# Nanobody substitutions against a cupin domain

An arginine projects from a β-strand of the target, placing a positive charge in a site rich in prolines, histidines and hydrophobic side chains. The target is a cupin type-2 domain-containing protein from the Terrabacteria group, and the binder is a 120-residue nanobody.

Target: MQIDPHTPTTKNPPEQFTGDVWLDRIAFPRDPGQRMVVAKVRFAPGARTAWHSHAHGQTLHIAEGTAWVKSRGGPKVEAHAGQTLYCPPNEQHWHGASADSFMEHLAMLDNADDPATTTTWLEHVTDDEYLTG

Starting nanobody: EVQLVESGGGVVQPGRSLRLSCAASGFTVKDYFMHWVRQAPGKGLEWIGWIFGDDITFYNPSLKSLVTISRDDSTNTLYLQMNSLRAEDTAIYYCARDDGGIMSFDLDYWGKGTLVTVSS

Backbone model:
């Protein structure tokens, strides 16, 4: 058992996010049969994902700040540090920081058999959608 | 067009060393997490390690003492140095580019692989 070296923080691409978002990889498949992916994701105020879904679902654990989260067809929900959210497989959703605070969460999910199909990215969330839900 | 071409594989005796090369074109290797991955006959993929930026490396702990990843930025080439080879190191060895994926560990471009066979 060894402590992992520091992995450089990356800035997420604008195709998948609105506003400034940073990512640190925590866990990834290293040995045969592993699928787990864990990232720490930090959102600037007002920043959010595009609409998207995960083939095997996604768990978010809010580590800092206030998150806004919405599933397609459902209400916008507010989550706070210490809370955990589960998005079922193939449920379209977005999440991000509230308008006035940074937000940081762990994202936890399993890769699909073809890693490229793990996440399906859809359209960006407009400012109006983000604010009204 | 992105290409990755591995070379340096072949038949080697146990206990010997081997250096594999991965020539990249169509992008700058320093700007990406670049990985080495292997697949033994009848087994799943096994991640060996990655290199990024100013020679920052990270290795699978089970292989750390046996391998070294390096990069020559002037030739846009990755290397995998393997020492004290054993029969269980027989595998196809691939280099792959990391797409920088947020919610998946997706290696978006792979080479064809180079076969290493360790046998007496």
């Amino acid at each position: 058992m060894q402590i992992d070296p520091h992995t450089p923080t990356t800035k997420n691409p604008p195709e998948q996010f609105t506003g400034d978002v940073w990512l640190d990889r925590i866990a990834f498949p290293r040995d045969p049969g592993q699928r787990m992916v864990v990232a720490k994701v930090r959102f600037a105020p007002g920043a959010r994902t595009a609409w998207h879904s995960h083939a095997h679902g996604q768990t978010l654990h809010i580590a800092e700040g206030t998150a806004w989260v919405k599933s397609r067809g459902g209400p916008k929900v507010e989550a706070h540090a210490g809370q955990t959210l589960y998005c079922p497989p193939n449920e379209q959703h977005w999440h991000g920081a509230s308008a006035d605070s940074f937000m940081e969460h762990l994202a936890m999910l399993d890769n699909a058999d073809d890693p490229a199909t793990t996440t399906t990215w859809l359209e960006h969330v407009t400012d109006d959608e983000y604010l009204t839900g | 067009e992105v290409q990755l071409v591995e070379s340096g594989g072949g038949v080697v005796q146990p206990g010997r060393s081997l250096r594999l090369s991965c020539a990249a074109s169509g992008f700058t290797v320093k700007d990406y997490f670049m990985h080495w991955v292997r697949q033994a006959p009848g087994k799943g993929l096994e991640w060996i390690g990655w290199i990024f930026g100013d020679d920052i490396t990270f290795y699978n702990p089970s292989l750390k003492s046996l391998v070294t990843i390096s990069r020559d930025d002037s030739t846009n080439t990755l290397y995998l140095q393997m020492n004290s080879l054993r029969a269980e190191d027989t595998a196809i060895y691939y280099c792959a580019r990391d797409d920088g994926g947020i919610m998946s560990f997706d290696l978006d471009y792979w080479g064809k692989g180079t076969l290493v066979t360790v046998s007496s």

All structures and outcomes here are computed, with no experiment behind them. Numbering is sequential along each chain and follows no antibody scheme. Each mutant is made from and compared with the current lead, initially the starting nanobody.

## 1. F33Y+F52L

The binder's F33 (CDR1) rests on target T7 and T10, and its F52 (CDR2) on P8 in the same target loop. Could F33Y+F52L weaken the interaction?

Prediction: Yes, it likely does. No reliable binding arrangement emerges. The added hydroxyl or the lost ring may fit this loop poorly, but their effects cannot be separated.

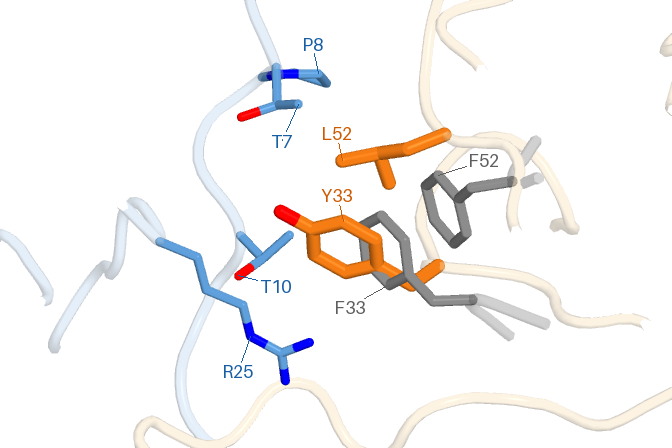
F33Y+F52L, with old side chains gray, new ones orange, and target T7, P8, T10 and R25 blue. Throughout, dashed lines are the polar contacts of just the one model drawn; the description keeps to bonds found in a majority of the models.

## 2. F58W+M103I

The binder's F58 (CDR2) touches target D4, P5, F28 and R30, while its M103 (CDR3) reaches H54 and A107 on the target's strands. Does F58W+M103I raise, lower or preserve binding?

Prediction: It lowers expected binding, and the nanobody's placement becomes uncertain. Tryptophan's bulk or isoleucine's branching could be responsible.

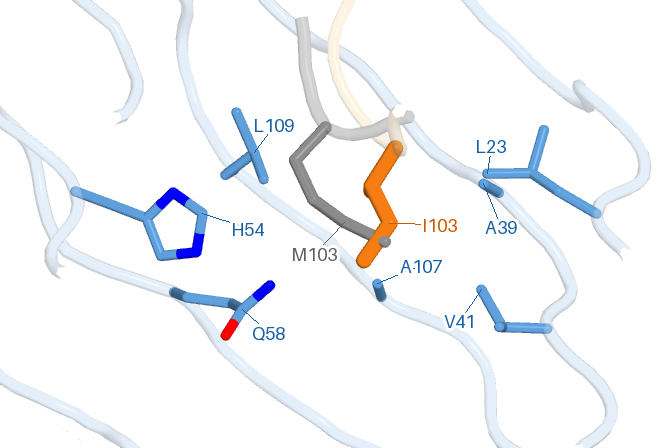
M103I among target residues including V41, H54, A107 and L109.

## 3. F33G+T57L

The binder's F33 lies against target T7 and T10, while its T57 (CDR2) only grazes target P5. Would you expect F33G+T57L to help engagement?

Prediction: No, it should hinder engagement. No convincing complex forms. Losing the ring at 33 plausibly removes useful packing, though the leucine may contribute.

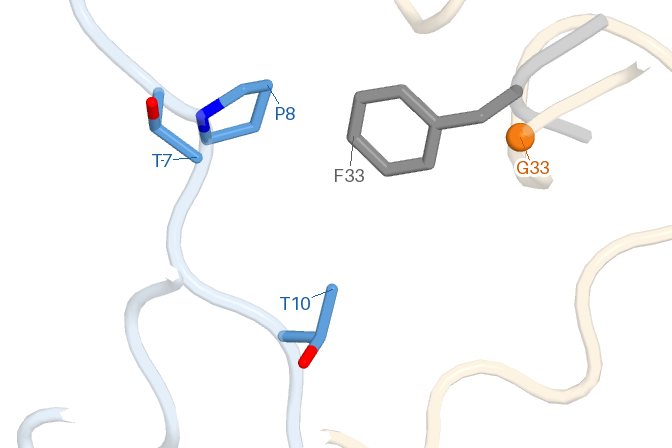
F33G beside target T7, P8 and T10.

## 4. S104H+D106Y

In CDR3, S104 meets target T118, and D106 meets target P115 and A116, all in a helical stretch. Does the S104H+D106Y mutant bind more tightly or more loosely than the current lead?

Prediction: More tightly, as modelled, so it becomes the current lead. Both positions keep their partners. Elsewhere, target D31 loses an unfavorable like-charge neighbor, binder E46, and a hydrogen bond with binder N60. Rings may cover the helical patch better, but neither substitution can take sole credit.

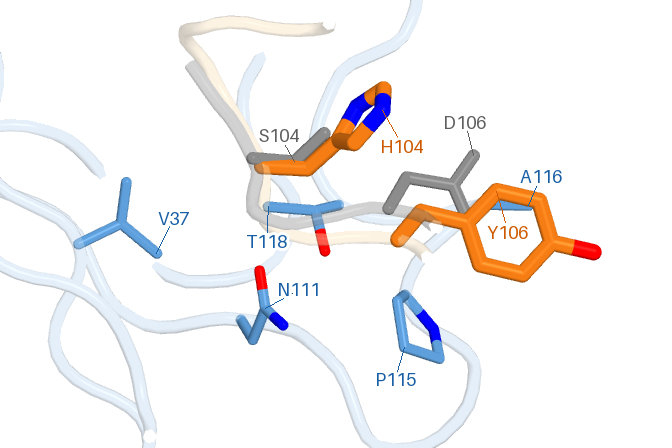
S104H+D106Y with target V37, N111, P115, A116 and T118.

## 5. I56W

The binder's I56 (CDR2) leans on target P8. What is the impact of I56W on binding strength?

Prediction: Computed strength decreases. Tryptophan still touches P8, so the contacts do not explain the decline.

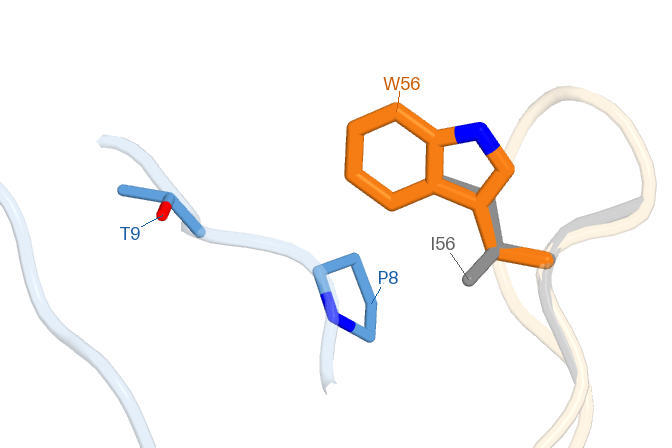
I56W near target P8 and T9, with the old binder laid onto the new pose.

## 6. T57V

The binder's T57 scarcely reaches target P5. Which direction does affinity move with T57V?

Prediction: Expected affinity stays about level, and the substitution is not kept. Valine also just brushes P5, while binder F105 gains contact with target R25. The threonine hydroxyl seems to matter little.

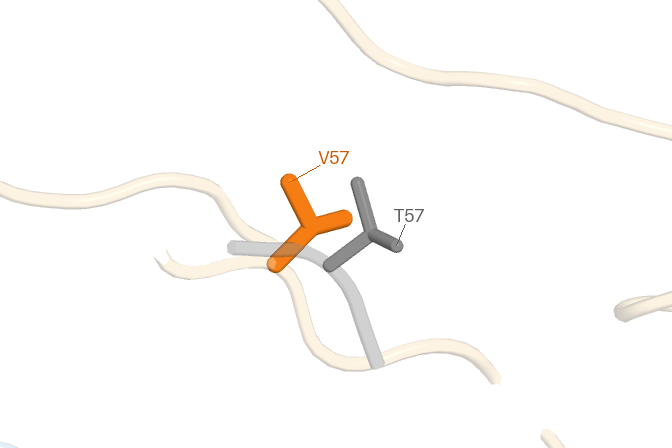
T57V, with no target residue close enough to draw.

## 7. H104T

The binder's H104 sits against target T118. Could H104T weaken the interaction?

Prediction: Yes, it is expected to weaken it greatly. Threonine still touches T118, but neighboring binder M103 loses its packing and backbone hydrogen bond with target T119. Histidine may hold this part of CDR3 in position better than a small hydroxyl side chain does.

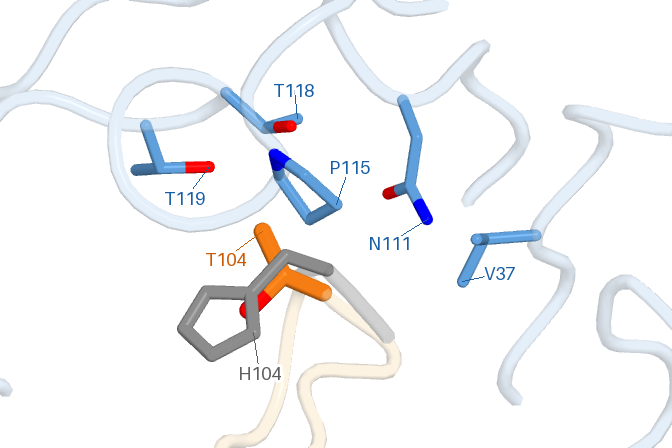
H104T with target V37, N111, P115, T118 and T119.

## 8. W50V+D98K

In the current lead, W50 (CDR2) skims target T7 and F28, and D98 (CDR3) forms a salt bridge with the target's strand arginine, R25. Does W50V+D98K raise, lower or preserve binding?

Prediction: It sharply lowers modelled binding, leaving no trustworthy pose. Lysine probably turns attraction to R25 into repulsion, although the smaller side chain at 50 may also cost something.

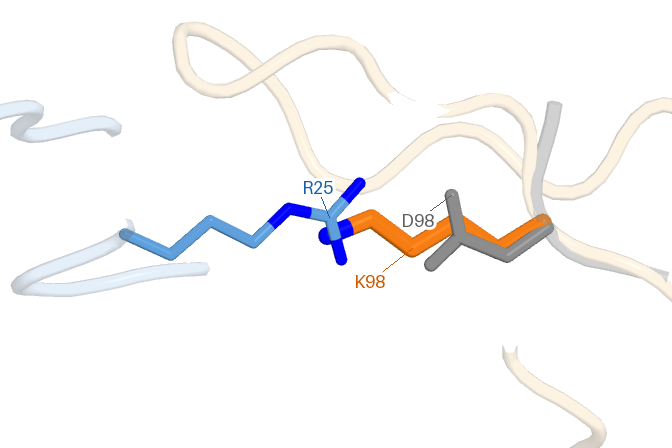
D98K beside target R25, with the mutant laid onto the earlier design's pose.

## 9. I102V

The binder's I102 (CDR3) contacts L23 on a target strand. Would you expect I102V to help engagement?

Prediction: No, computed engagement seems unaffected, and isoleucine stays. Valine keeps the L23 contact, suggesting that isoleucine's extra carbon adds little.

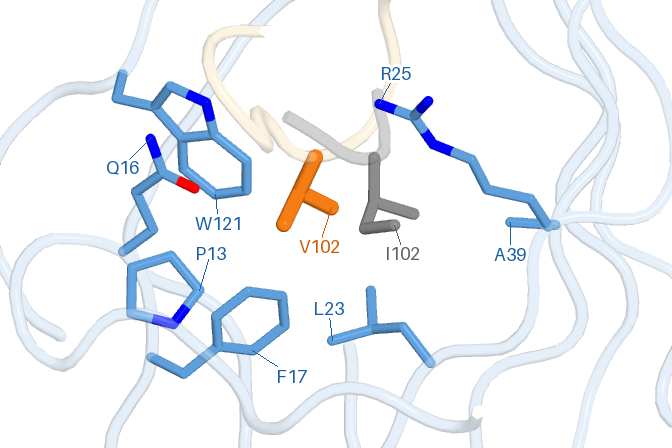
I102V among target residues including P13, F17, L23 and W121.

## 10. D98Q

The binder's D98 pairs its negative charge with target R25. Does the D98Q mutant bind more tightly or more loosely than the current lead?

Prediction: It is expected to bind far more loosely, and cannot be placed with confidence. Glutamine can form hydrogen bonds but is longer and uncharged, so this lone substitution points to the salt bridge as an anchor.

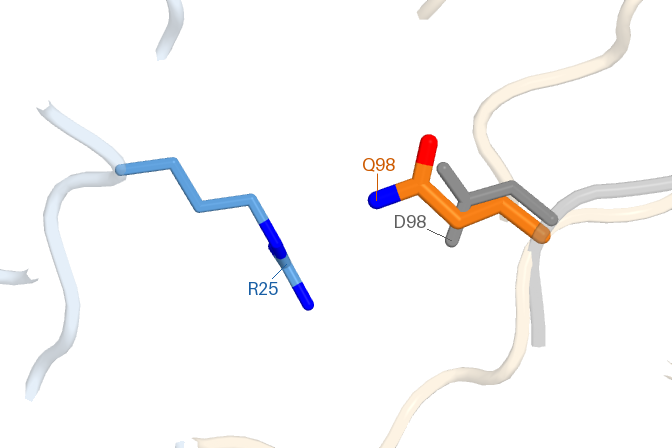
D98Q beside target R25.

## 11. Y106T

The binder's Y106 covers target P115 and A116. How does Y106T affect binding strength?

Prediction: Computed strength falls steeply, with no dependable binding geometry. Aromatic rings stack well on proline, and short, branched threonine probably cannot replace that surface. Size may not be the whole explanation, since the starting aspartate reaches both residues.

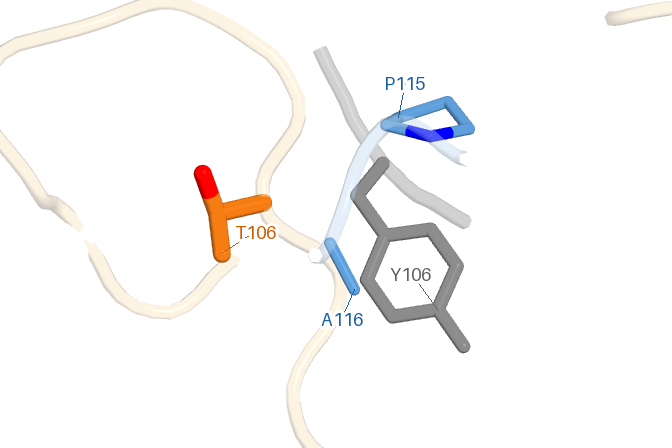
Y106T beside target P115 and A116.

## 12. M103Y

The binder's M103 lies among target H54, A107, L109 and T119, with a backbone hydrogen bond to T119. Which direction does affinity move with M103Y?

Prediction: Modelled affinity moves upward, and this mutant becomes the current lead. Tyrosine keeps those contacts, adds packing against target H95, H105 and W121, and hydrogen-bonds to H95 and H105. Binder G101 loses its backbone hydrogen bond to target R25. A ring with a polar tip appears to suit a pocket that mixes hydrophobic walls with histidines.

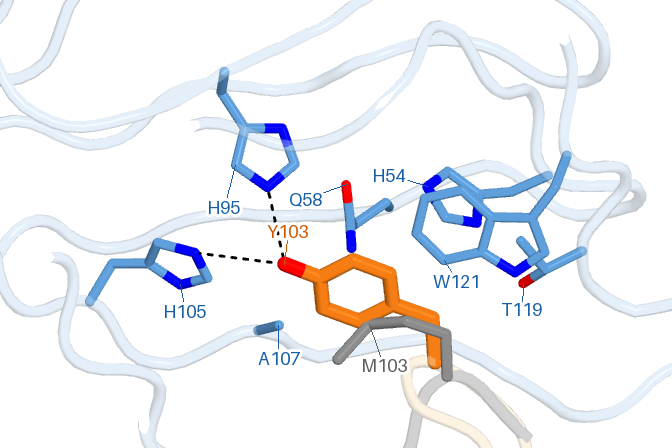
M103Y among target residues including H54, H95, H105 and W121.

## 13. I102F

The binder's I102 now touches target F17, L23 and W121. Could I102F weaken the interaction?

Prediction: Unlikely; it is expected to strengthen it, and the mutant becomes the current lead. Phenylalanine keeps F17 and L23, leaves W121, and gains target K11, N12, P13, W22 and V41. Binder Y103 loses contact with target L109. The ring probably fills space that neither isoleucine nor valine can span.

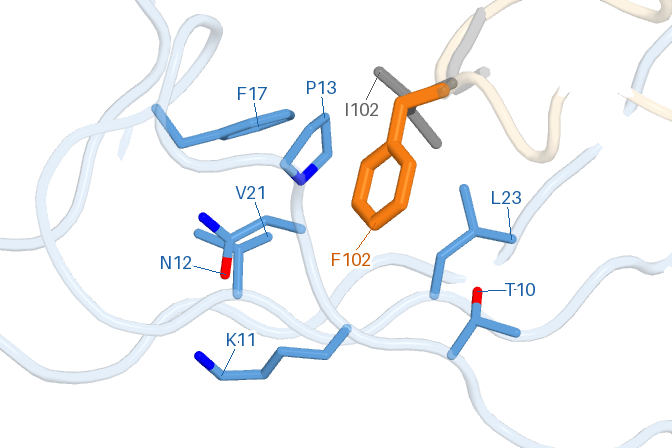
I102F among target residues including K11, N12, P13, F17 and L23.

## 14. F105A

The binder's F105 (CDR3) presses against target loop residues F28 and P29 and makes a backbone hydrogen bond to target N111. Does F105A raise, lower or preserve binding?

Prediction: It greatly lowers expected binding. Alanine touches target P115 instead. Binder F52, I56 and F102 lose contact with target T10, P8 and K11, respectively. In the binder's framework, W47 gains a backbone hydrogen bond with target R30, and E46 meets target P32 near the like-charged D31. These scattered changes suggest that the nanobody shifts without the ring.

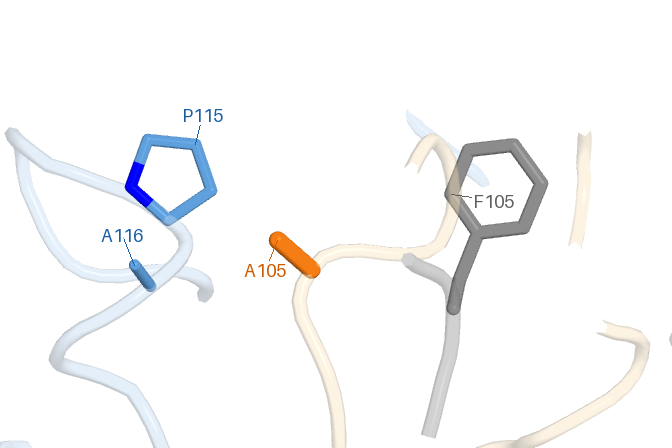
F105A near target P115 and A116, with the old binder laid onto the new pose.

## 15. F105D+Y106F

The binder's F105 engages target F28, P29 and N111, while its Y106 rests on target P115 and A116. Would you expect F105D+Y106F to help engagement?

Prediction: No, it should severely hinder engagement. D105 touches target P115, and F106 moves to target R25, F28 and V37. Binder F52 and I56 again lose target T10 and P8, and the framework gains the same contacts as with F105A. That resemblance implicates the missing ring at 105, though Y106F is never tested alone.

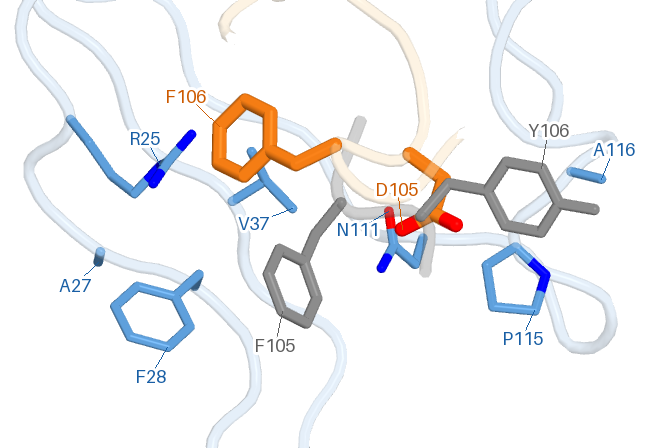
F105D+Y106F among target residues including R25, F28, V37 and P115.

## What this target wants from a binder

The best design is mutant 13, carrying I102F+M103Y+S104H+D106Y. It ranks far above the start, and its interface is predicted with confidence.

Final nanobody: EVQLVESGGGVVQPGRSLRLSCAASGFTVKDYFMHWVRQAPGKGLEWIGWIFGDDITFYNPSLKSLVTISRDDSTNTLYLQMNSLRAEDTAIYYCARDDGGFYHFYLDYWGKGTLVTVSS

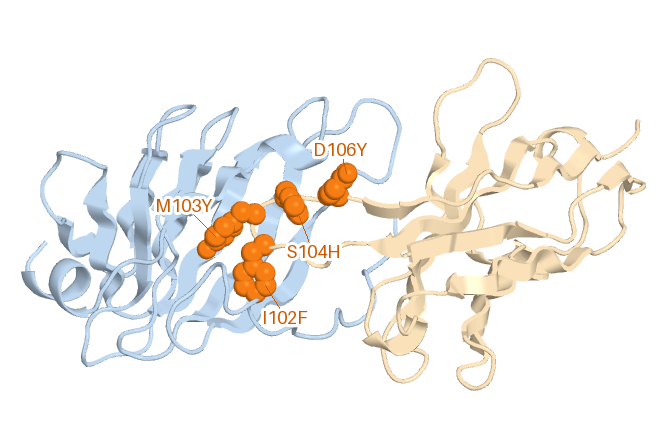
The final complex, with the target pale blue, the binder pale orange, and the I102F+M103Y+S104H+D106Y side chains as orange spheres.

The predictions favor a CDR3 with one acidic anchor and a run of rings. Binder D98 pairs with target R25, F102 spreads across the surface around target F17 and L23, and Y103 hydrogen-bonds to target H95 and H105. Binder F105 holds target F28 and P29, while H104 and Y106 cover the target's helical stretch.

Outside CDR3, they favor keeping binder F33, F52 and I56 around target P8, and binder W47 and F58 against target F28 and R30, although of these only I56 is tested alone. They disfavor neutralizing or reversing the charge at 98, placing tryptophan at 56, and replacing the rings at 104, 105 or 106 with small side chains.